Reshaping a nanobody against a TfoX N-terminal domain protein

The surface that the nanobody covered was a patch of beta strands and their flanking loops on a TfoX N-terminal domain-containing protein from Balneolaceae. Phenylalanines, a methionine and several glycines gave it a hydrophobic middle, with lysines along one side and an acidic loop along another.

Target sequence: MSYNSKLEDRIDHFFIDNELLEKKKQMGGVGWLINGNMCFGIFEDLLVVRFEESIARSLVSKKGVSLFEQEQDDLNGFISLEPIIYNNNKAFRKFLTHSFDYTSTLPAKEHDDTRNLDLDL

Starting nanobody: QVQLQESGGGLVQAGGSLRLSCTTSGFTSRINAVSWFRQAPGEEREFVGAIRWSDGSTYYADSVKGRFTISRDNAKNTFYLQMNSLKTEDTAVYYCAAGDNGSIRSRWLFFLDYWGQGTQVTVSS

In silico complex, binder last:
């Protein structure tokens, strides 16, 4: 795994005993989902968080905040936070809480294979 | 009701070639890419490659670059994975997948909402 595992530990502790988040891993990244909706994740040293699309675009004026792997046609509301942002504990908690609150409002998604992606077959 | 189904898997000798198909239906306008993943027994699912049809961009994992090619048919409902110069380490179940979230690289499974059932590829030495 080539993503920031200390940041993973911080997120796990912040959401300890949370029953809505489902964590999934892939080579190079880790993500937390709510009812099948991607909420936030870690990709290398970036903390990626989901917001409503217009709000996400307004936040990228801040240094250390950028759109996550988006082109002009990608309206998915994900922003990347660099360490300069998430090393501030107040900002870390604020971004994660707001992302969790927003993503919790989204309709549940049914994925044919997602419930088995990380399970032993 | 978005559906994907892979076909074309099988047994092939090392150095050989195989073409997989991903037949799709029910895609919405928010879906603009199809990805291929693979999973060997006891391993995490691995990104293979993806195609975005708005501009025809293709992306490949380093382990398959130069050997695998992704394409789309003119009817726009079937995607192909052409696998050449196959190696025993390419043995895996191959999946095609898509998502509503619009990531252009689609290499992160967290953004892929819809998956096929998989097709087995076995490369013998």
């Amino acid at each position: 795994m080539s993503y920031n595992s200390k940041l993973e530990d911080r997120i796990d502790h912040f959401f300890i005993d949370n029953e809505l988040l489902e964590k999934k891993k892939q080579m190079g990244g880790v993500g937390w989902l709510i009812n099948g909706n991607m909420c936030f994740g870690i990709f290398e040293d970036l903390l990626v968080v989901r917001f409503e699309e217009s709000i996400a675009r307004s936040l990228v004026s801040k240094k250390g905040v950028s759109l996550f792997e988006q082109e002009q046609d990608d309206l998915n509301g994900f922003i990347s936070l660099e360490p300069i942002i998430y090393n501030n504990n107040k900002a870390f908690r604020k971004f994660l809480t707001h992302s969790f609150d927003y993503t919790s409002t989204l309709p549940a998604k049914e994925h044919d294979d997602t419930r088995n992606l990380d399970l032993d077959l | 009701q978005v559906q994907l189904q892979e076909s074309g898997g099988g047994l092939v000798q090392a150095g050989g070639s195989l073409r997989l198909s991903c037949t799709t239906s029910g895609f919405t306008s928010r879906i603009n890419a199809v990805s291929w993943f693979r999973q060997a027994p006891g391993e995490e699912r691995e990104f293979v490659g993806a195609i975005r049809w708005s501009d025809g961009s293709t992306y490949y994992a380093d382990s398959v670059k130069g050997r695998f090619t992704i394409s789309r048919d003119n009817a726009k409902n079937t995607f192909y994975l052409q696998m050449n110069s196959l190696k025993t380490e390419d043995t895996a179940v191959y999946y095609c997948a898509a998502g509503d979230n619009g990531s252009i690289r689609s290499r992160w499974l967290f953004f892929l909402d819809y998956w096929g059932q998989g097709t087995q590829v076995t490369v013998s030495s």

Every structure here was predicted, and every outcome came from comparing computed scores for the interface, with nothing measured. Residues are numbered sequentially along each chain, without an antibody numbering scheme.

At the start, the binder's third complementarity-determining loop, CDR3, made most of the contacts, laying Trp108, Leu109, Phe110 and Phe111 across the strands. Around them, binder Arg52, Arg107 and Asp113 formed salt bridges with target Glu71, Glu69 and Lys109, respectively.

1. The first mutant carried three CDR3 swaps, N101P, L109N and F110L. Binder Asn101 had grazed target Lys109, Leu109 had rested on target Lys24 and Gln26, and Phe110 had nestled among target Lys24, Lys25, Gly29, Val30, Gly31, Met38 and Phe43. By the score, it was far inferior to the start. In a shifted pose, the proline met target Asn76, the new asparagine kept only a backbone hydrogen bond to Gln26, and the new leucine reached just Lys24, Gln26 and Phe43. Thinner hydrophobic packing probably hurt, though no swap was isolated.

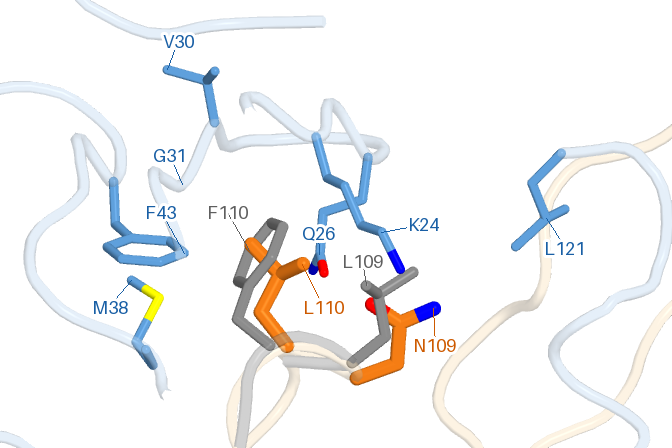
F110L and L109N are shown near target Lys24, Gln26, Met38 and Phe43, with old side chains gray, new ones orange and target residues blue. Throughout, dashed lines are the polar contacts of just the one model drawn; the text counts only contacts that most of the models share.

2. W108F and L112W came next, both in CDR3. Binder Trp108 had lain against target Gln26, Gly28, Phe43 and Phe68 and hydrogen-bonded to Glu69, while binder Leu112 had no lasting partner. This mutant was inferior by the score. The pose moved, and the smaller ring at 108 kept only the two target phenylalanines. That narrower footprint may have contributed, but the effects of the two swaps could not be separated.

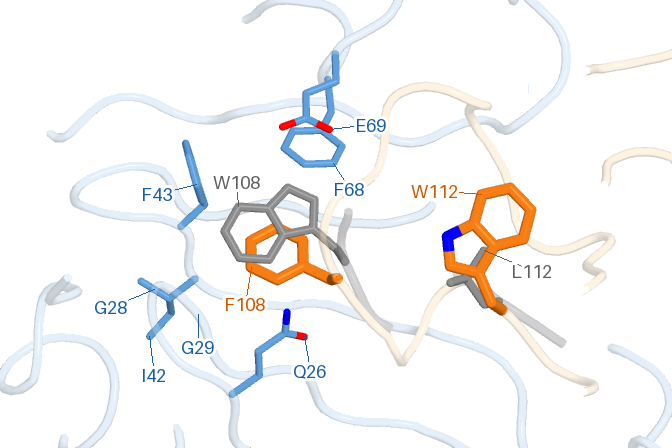
W108F and L112W are shown with target Gln26, Phe43, Phe68 and Glu69.

3. W108F and L112W were then joined by L109F, again on the starting design, where binder Leu109 had touched target Lys24 and Gln26. The score was about level, and the start remained the best design so far. Binder Phe109 kept the leucine's partners, and in a shifted pose Phe108 covered target Gln26, Gly28, Gly29 and Phe43. Since only L109F distinguished this mutant from the previous one, the added ring apparently offset the cost of the other swaps.

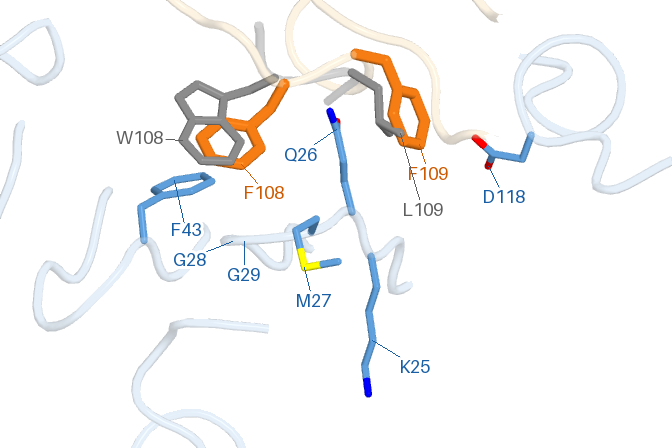
W108F and L109F appear beside target Lys25, Gln26, Gly28 and Phe43.

4. R107G and L112D made CDR3 more negative. Binder Arg107 had paired with target Glu69 and bonded through its backbone to Gln26, whereas binder Leu112 had made no regular contact. The result was far inferior by the score, and the nanobody could not be placed reliably. A floppier loop, or less favorable charge near the target's acidic residues, might have been responsible.

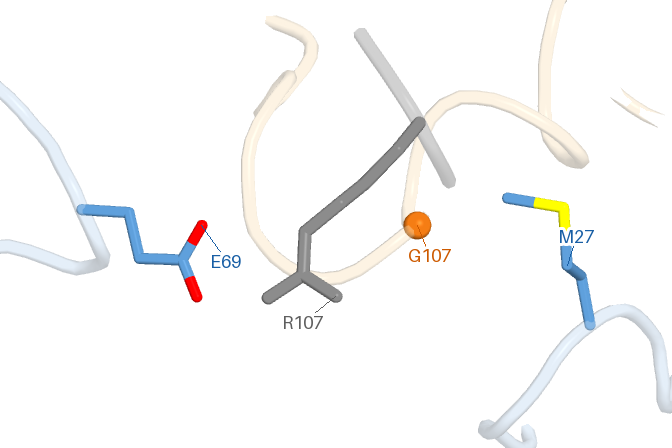
R107G is shown with target Met27 and Glu69.

5. Another CDR3 mutant combined D100T, F110W and F111K. Binder Asp100 had lacked a steady partner, Phe110 had filled the site around target Gly31, and Phe111 had pressed against target Met38, Phe68 and Phe78. It proved far inferior by the score, and no trustworthy pose emerged. Plausibly the tryptophan was too bulky, or the lysine brought a charge into a greasy patch where nothing could balance it.

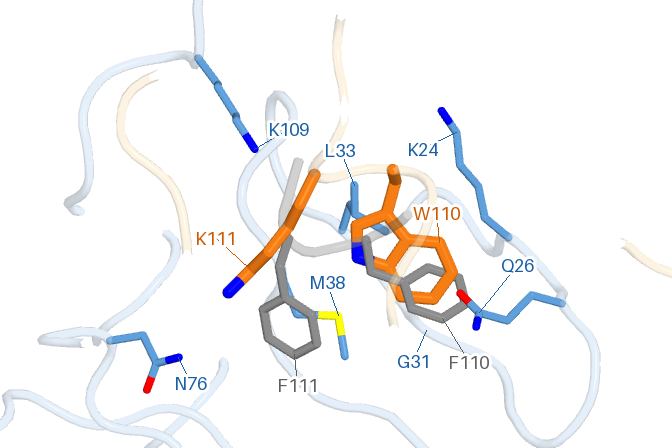
F110W and F111K are drawn with target Lys24, Gly31, Leu33 and Met38.

6. A33K in CDR1 was paired with L112W in CDR3, at two positions without consistent target contact. This mutant was superior by the score and became the best design so far. Neither new side chain settled on the target, but the pose shifted. Binder Asn101 gained hydrogen bonds to target Glu53 and the Gly77 backbone, and framework Glu44 leaned on target Met27, while binder Arg107 lost its salt bridge. The benefit was presumably indirect, perhaps through loop shape, and neither swap could be credited alone.

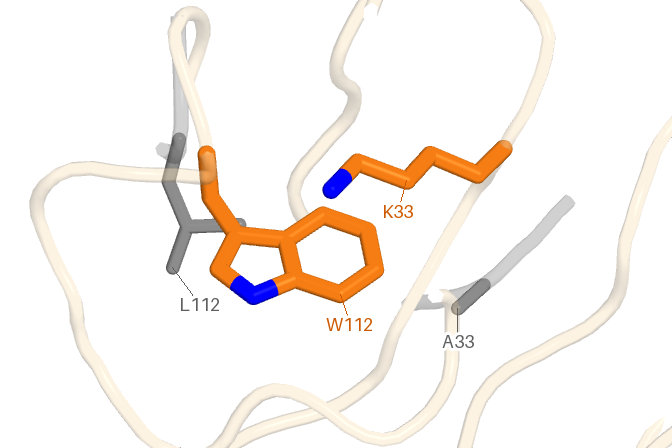
L112W and A33K are shown, with no target residue near enough to be drawn.

7. With Lys33 and Trp112 carried forward, CDR3 received D100G, F110M and F111L. Binder Asp100 had by now formed a salt bridge with target Lys109, and the two phenylalanines together had covered target residues including Val30, Met38, Phe43, Phe68 and Phe78. By the score the mutant was far inferior, and its placement was uncertain. Methionine and leucine are both hydrophobic, so the flat shape of the rings may have mattered, although the salt bridge was removed too.

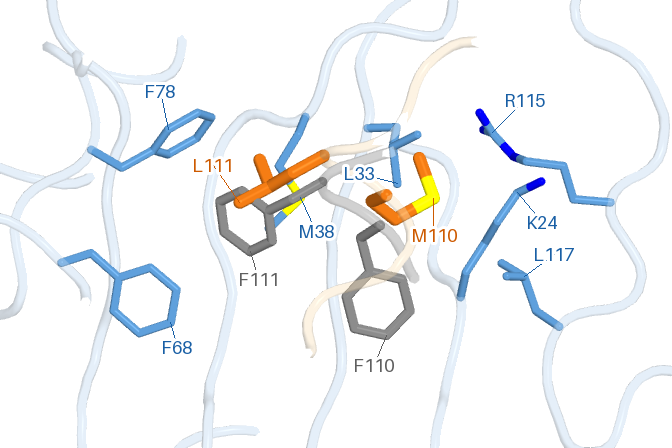
F110M and F111L are overlaid on the earlier design's pose, near target Leu33, Met38, Phe68 and Phe78.

8. L109F was then made alone. In the best design so far, this CDR3 leucine had touched target Gln26 and Leu117, with a backbone hydrogen bond to Gln26. The swap was superior by the score and was kept. The ring lay along target Lys24 and Gln26 with that bond intact, and new hydrogen bonds linked binder Arg45, Ser106 and Trp108 to target Gln26, Glu69 and Met27, respectively, though binder Arg107 and Phe110 gave up some contacts. A broad ring probably suited the carbon stretches of those two long polar side chains.

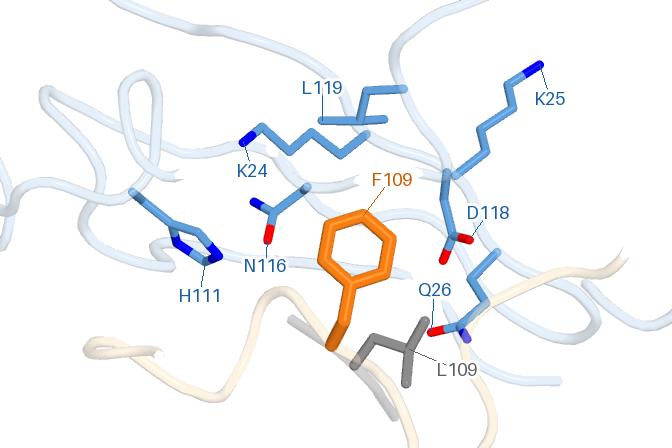
L109F is shown beside target Lys24, Lys25 and Gln26.

9. On that new background came W108F by itself. The CDR3 tryptophan had covered target Gln26, Gly28, Gly29 and Phe43 and hydrogen-bonded to the Met27 backbone. The mutant was comparable by the score, so tryptophan stayed. Phenylalanine kept the same packing partners without the hydrogen bond, while contacts elsewhere were traded. Here the aromatic face seemed to matter more than the bond.

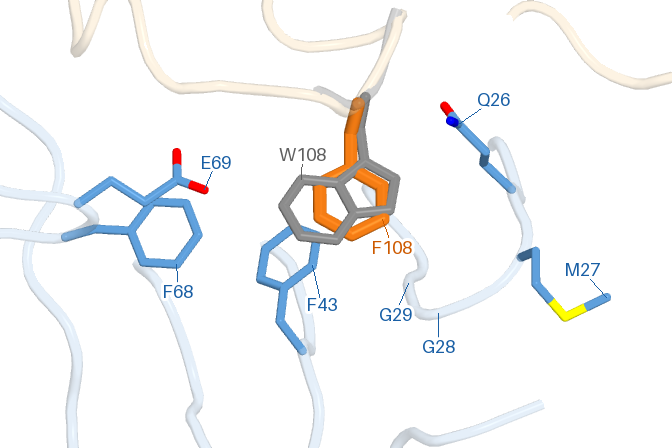
W108F appears among target Gln26, Met27, Gly28, Gly29 and Phe43.

10. F109Y added a hydroxyl to the CDR3 ring that had rested on target Lys24 and Gln26. The score was essentially unchanged, and phenylalanine was retained. Tyrosine reproduced both the packing and the backbone hydrogen bond, suggesting that the site had room for a hydroxyl but little use for it.

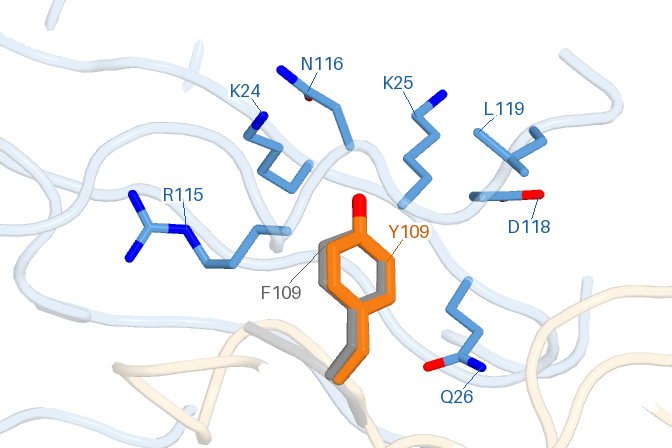
F109Y is drawn with target Lys24, Lys25 and Gln26.

11. F109D put a short acid in place of that same ring against target Lys24 and Gln26. This mutant came out inferior by the score. The backbone bond survived, but the packing vanished, no salt bridge to the lysine appeared, and binder Phe110 lost touch with target Lys25. The position evidently gained more from side-chain surface than from an opposite charge.

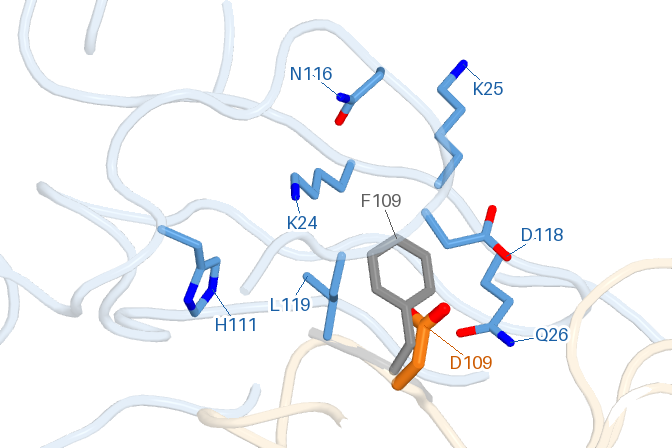
F109D is shown next to target Lys24, Lys25 and Gln26.

12. G102D, S106M and R107L altered the middle of CDR3. Binder Gly102 had skimmed target Glu71, Leu75, Asn76 and Phe78, Ser106 had hydrogen-bonded to target Glu69, and Arg107 had brushed target Gln26. The combination was far inferior by the score and gave no dependable pose. One possible cause was the aspartate, which added bulk and negative charge close to an acidic loop.

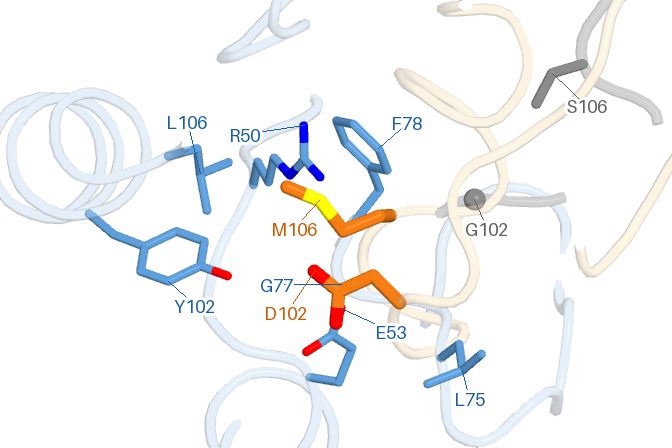
S106M and G102D are overlaid on the earlier design's pose, with target Arg50, Glu53, Leu75 and Phe78.

13. W108S and F110L removed two CDR3 rings. Binder Trp108 had spanned target Gln26, Gly28, Gly29 and Phe43, and binder Phe110 had reached from target Lys24 to Val30, Gly31, Leu33 and Met38. By the score, this was far inferior to the best design so far. Serine hydrogen-bonded to target Gln26 and touched Phe43, while leucine again met only Lys24, Gln26 and Phe43. The smaller pair probably left the hydrophobic middle underfilled.

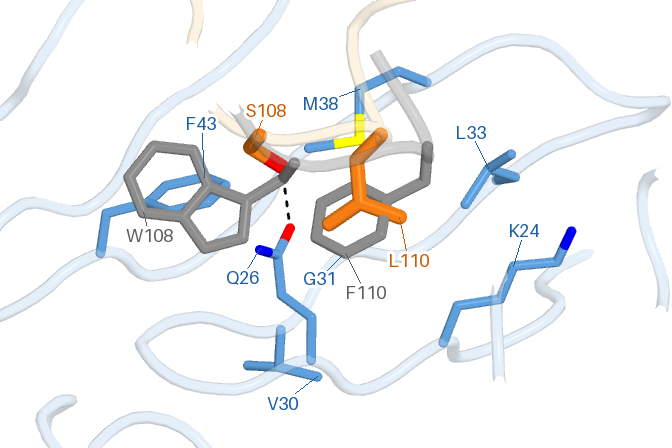
F110L and W108S are shown with target Gln26, Val30, Leu33, Met38 and Phe43.

14. R30G, D55S and S106L placed one swap each in CDR1, CDR2 and CDR3. Binder Arg30 had paired with target Glu53, binder Asp55 had no stable contact, and binder Ser106 had hydrogen-bonded to target Glu69. The mutant was superior by the score, and all three swaps were carried forward. The glycine made no lasting contact, the new serine grazed target Asp73, and the leucine settled on Phe68 and Glu69. Binder Gly102 and Ser103 gained hydrogen bonds to the backbones of target Leu75 and Glu69. Added hydrophobic contact and a better seated loop may have outweighed the lost polar bonds, though each swap's share was unresolved.

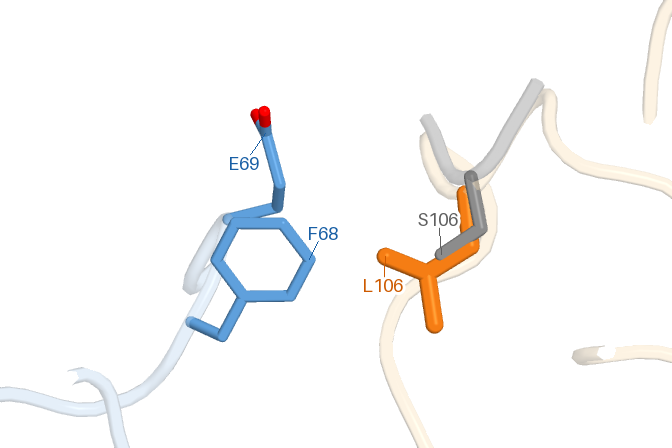
S106L is drawn beside target Phe68 and Glu69.

15. N32W in CDR1 and R52Y in CDR2 brought in two aromatic side chains. The asparagine had lightly touched target Leu75, and the arginine had lain against target Asp74. This pair was far inferior by the score, with no convincing placement. The acidic loop may have lacked room for the rings, or favored the arginine's positive charge.

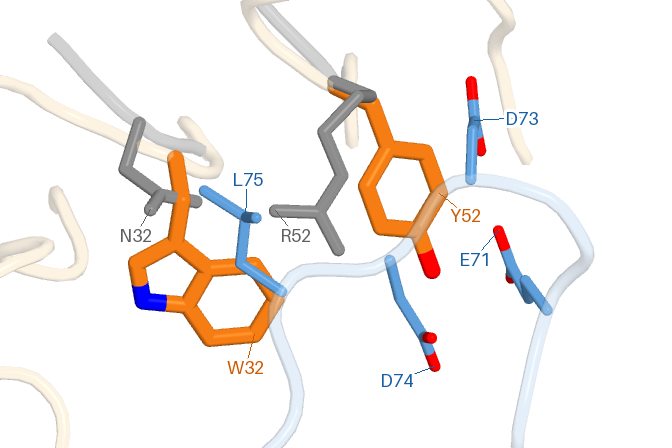
R52Y and N32W are overlaid on the earlier design's pose, by target Glu71, Asp73, Asp74 and Leu75.

16. N101K and W108Y were combined in CDR3. Binder Asn101 had contacted target Asn76 and Phe78 and bonded to the Gly77 backbone, while binder Trp108 had contacted target Gln26, Phe43 and Phe68 and bonded to the Met27 backbone. The score marked the mutant as far inferior. Lysine turned to a salt bridge with target Glu53, tyrosine sat on Gln26, Gly28 and Phe43, and both hydrogen bonds disappeared. Because a smaller ring had been tolerated at 108 earlier, the lysine was the likelier cause, though it was never tested alone.

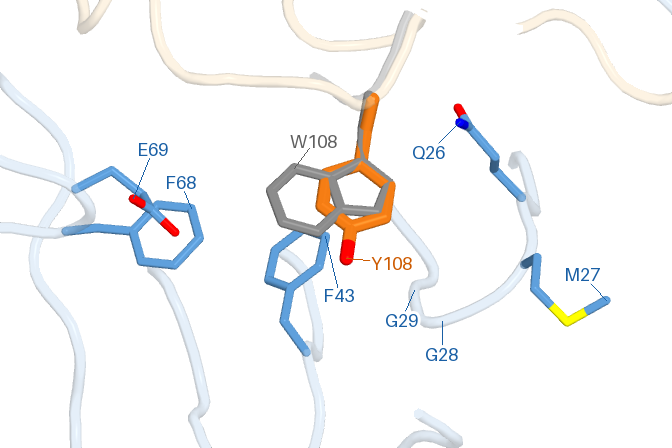
W108Y appears with target Gln26, Met27, Phe43 and Phe68.

17. N101G, R105K and F109H also fell within CDR3. The asparagine had held the target's Gly77 backbone, the arginine had formed a salt bridge with target Glu69, and the phenylalanine had covered target Lys24 and Gln26. The outcome was far inferior by the score. Histidine preserved the ring's contacts, but glycine only skimmed target Asn76, and lysine scarcely reached Glu69 and Glu71. The lost anchors at binder positions 101 and 105 offered the readiest explanation.

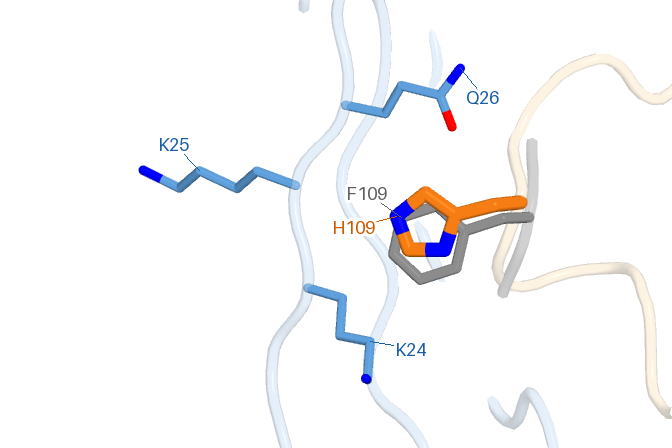
F109H is shown against target Lys24, Lys25 and Gln26.

18. G102P and I104V changed the part of CDR3 facing the acidic loop. Binder Gly102 had shared a backbone hydrogen bond with target Leu75, and binder Ile104 had leaned on target Glu71. By the score the mutant was far inferior, and its pose could not be established. Proline restricts the backbone and has no amide hydrogen, so it may have disrupted that pairing, though the shorter valine could also have contributed.

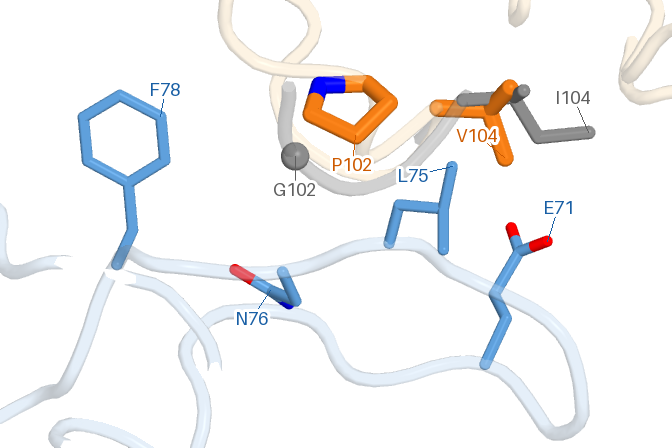
G102P and I104V are overlaid on the earlier design's pose, near target Glu71, Leu75, Asn76 and Phe78.

The best design overall was mutant 14, which carried R30G, A33K, D55S, S106L, L109F and L112W. It was far superior to the start by the score, and its interface was predicted with confidence.

Final nanobody: QVQLQESGGGLVQAGGSLRLSCTTSGFTSGINKVSWFRQAPGEEREFVGAIRWSSGSTYYADSVKGRFTISRDNAKNTFYLQMNSLKTEDTAVYYCAAGDNGSIRLRWFFFWDYWGQGTQVTVSS

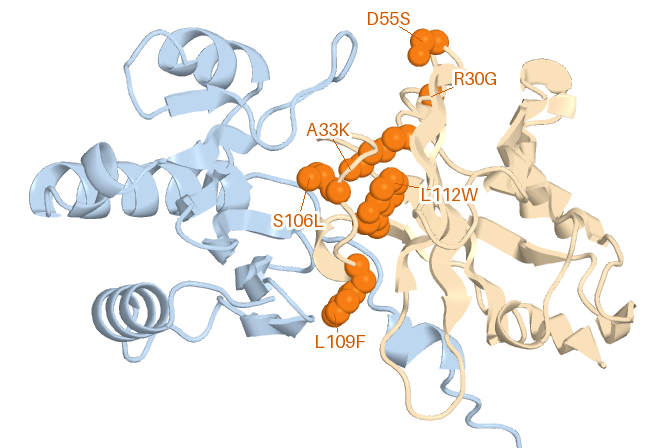
The whole final complex is shown with the target pale blue, the binder pale orange and the side chains that differ from the start as orange spheres.

So what did this target want? Above all, the predictions favored an aromatic run at binder positions 108 to 111. Phe110 covered the target strands around Val30, Leu33, Met38 and Phe43, and Phe111 extended that cover to target Phe68 and Phe78. Every mutant that replaced Phe110 was far inferior, although each carried other swaps. Binder position 108 accepted tryptophan or, in a single swap, phenylalanine, and position 109 favored phenylalanine or tyrosine over leucine or aspartate.

Along the target's acidic loop, the favored design had Asn101, Gly102 and Ser103 bonding to the target backbone, Arg105 pairing with target Glu69, and a hydrophobic Leu106 against target Phe68. Binder Lys33 and Trp112 were favored as a pair, despite making no steady contact. Judging mostly from combined swaps, the predictions argued against small or charged residues in the aromatic run, replacements for binder Asn101 or Gly102, and bulky rings at binder positions 32 and 52 together.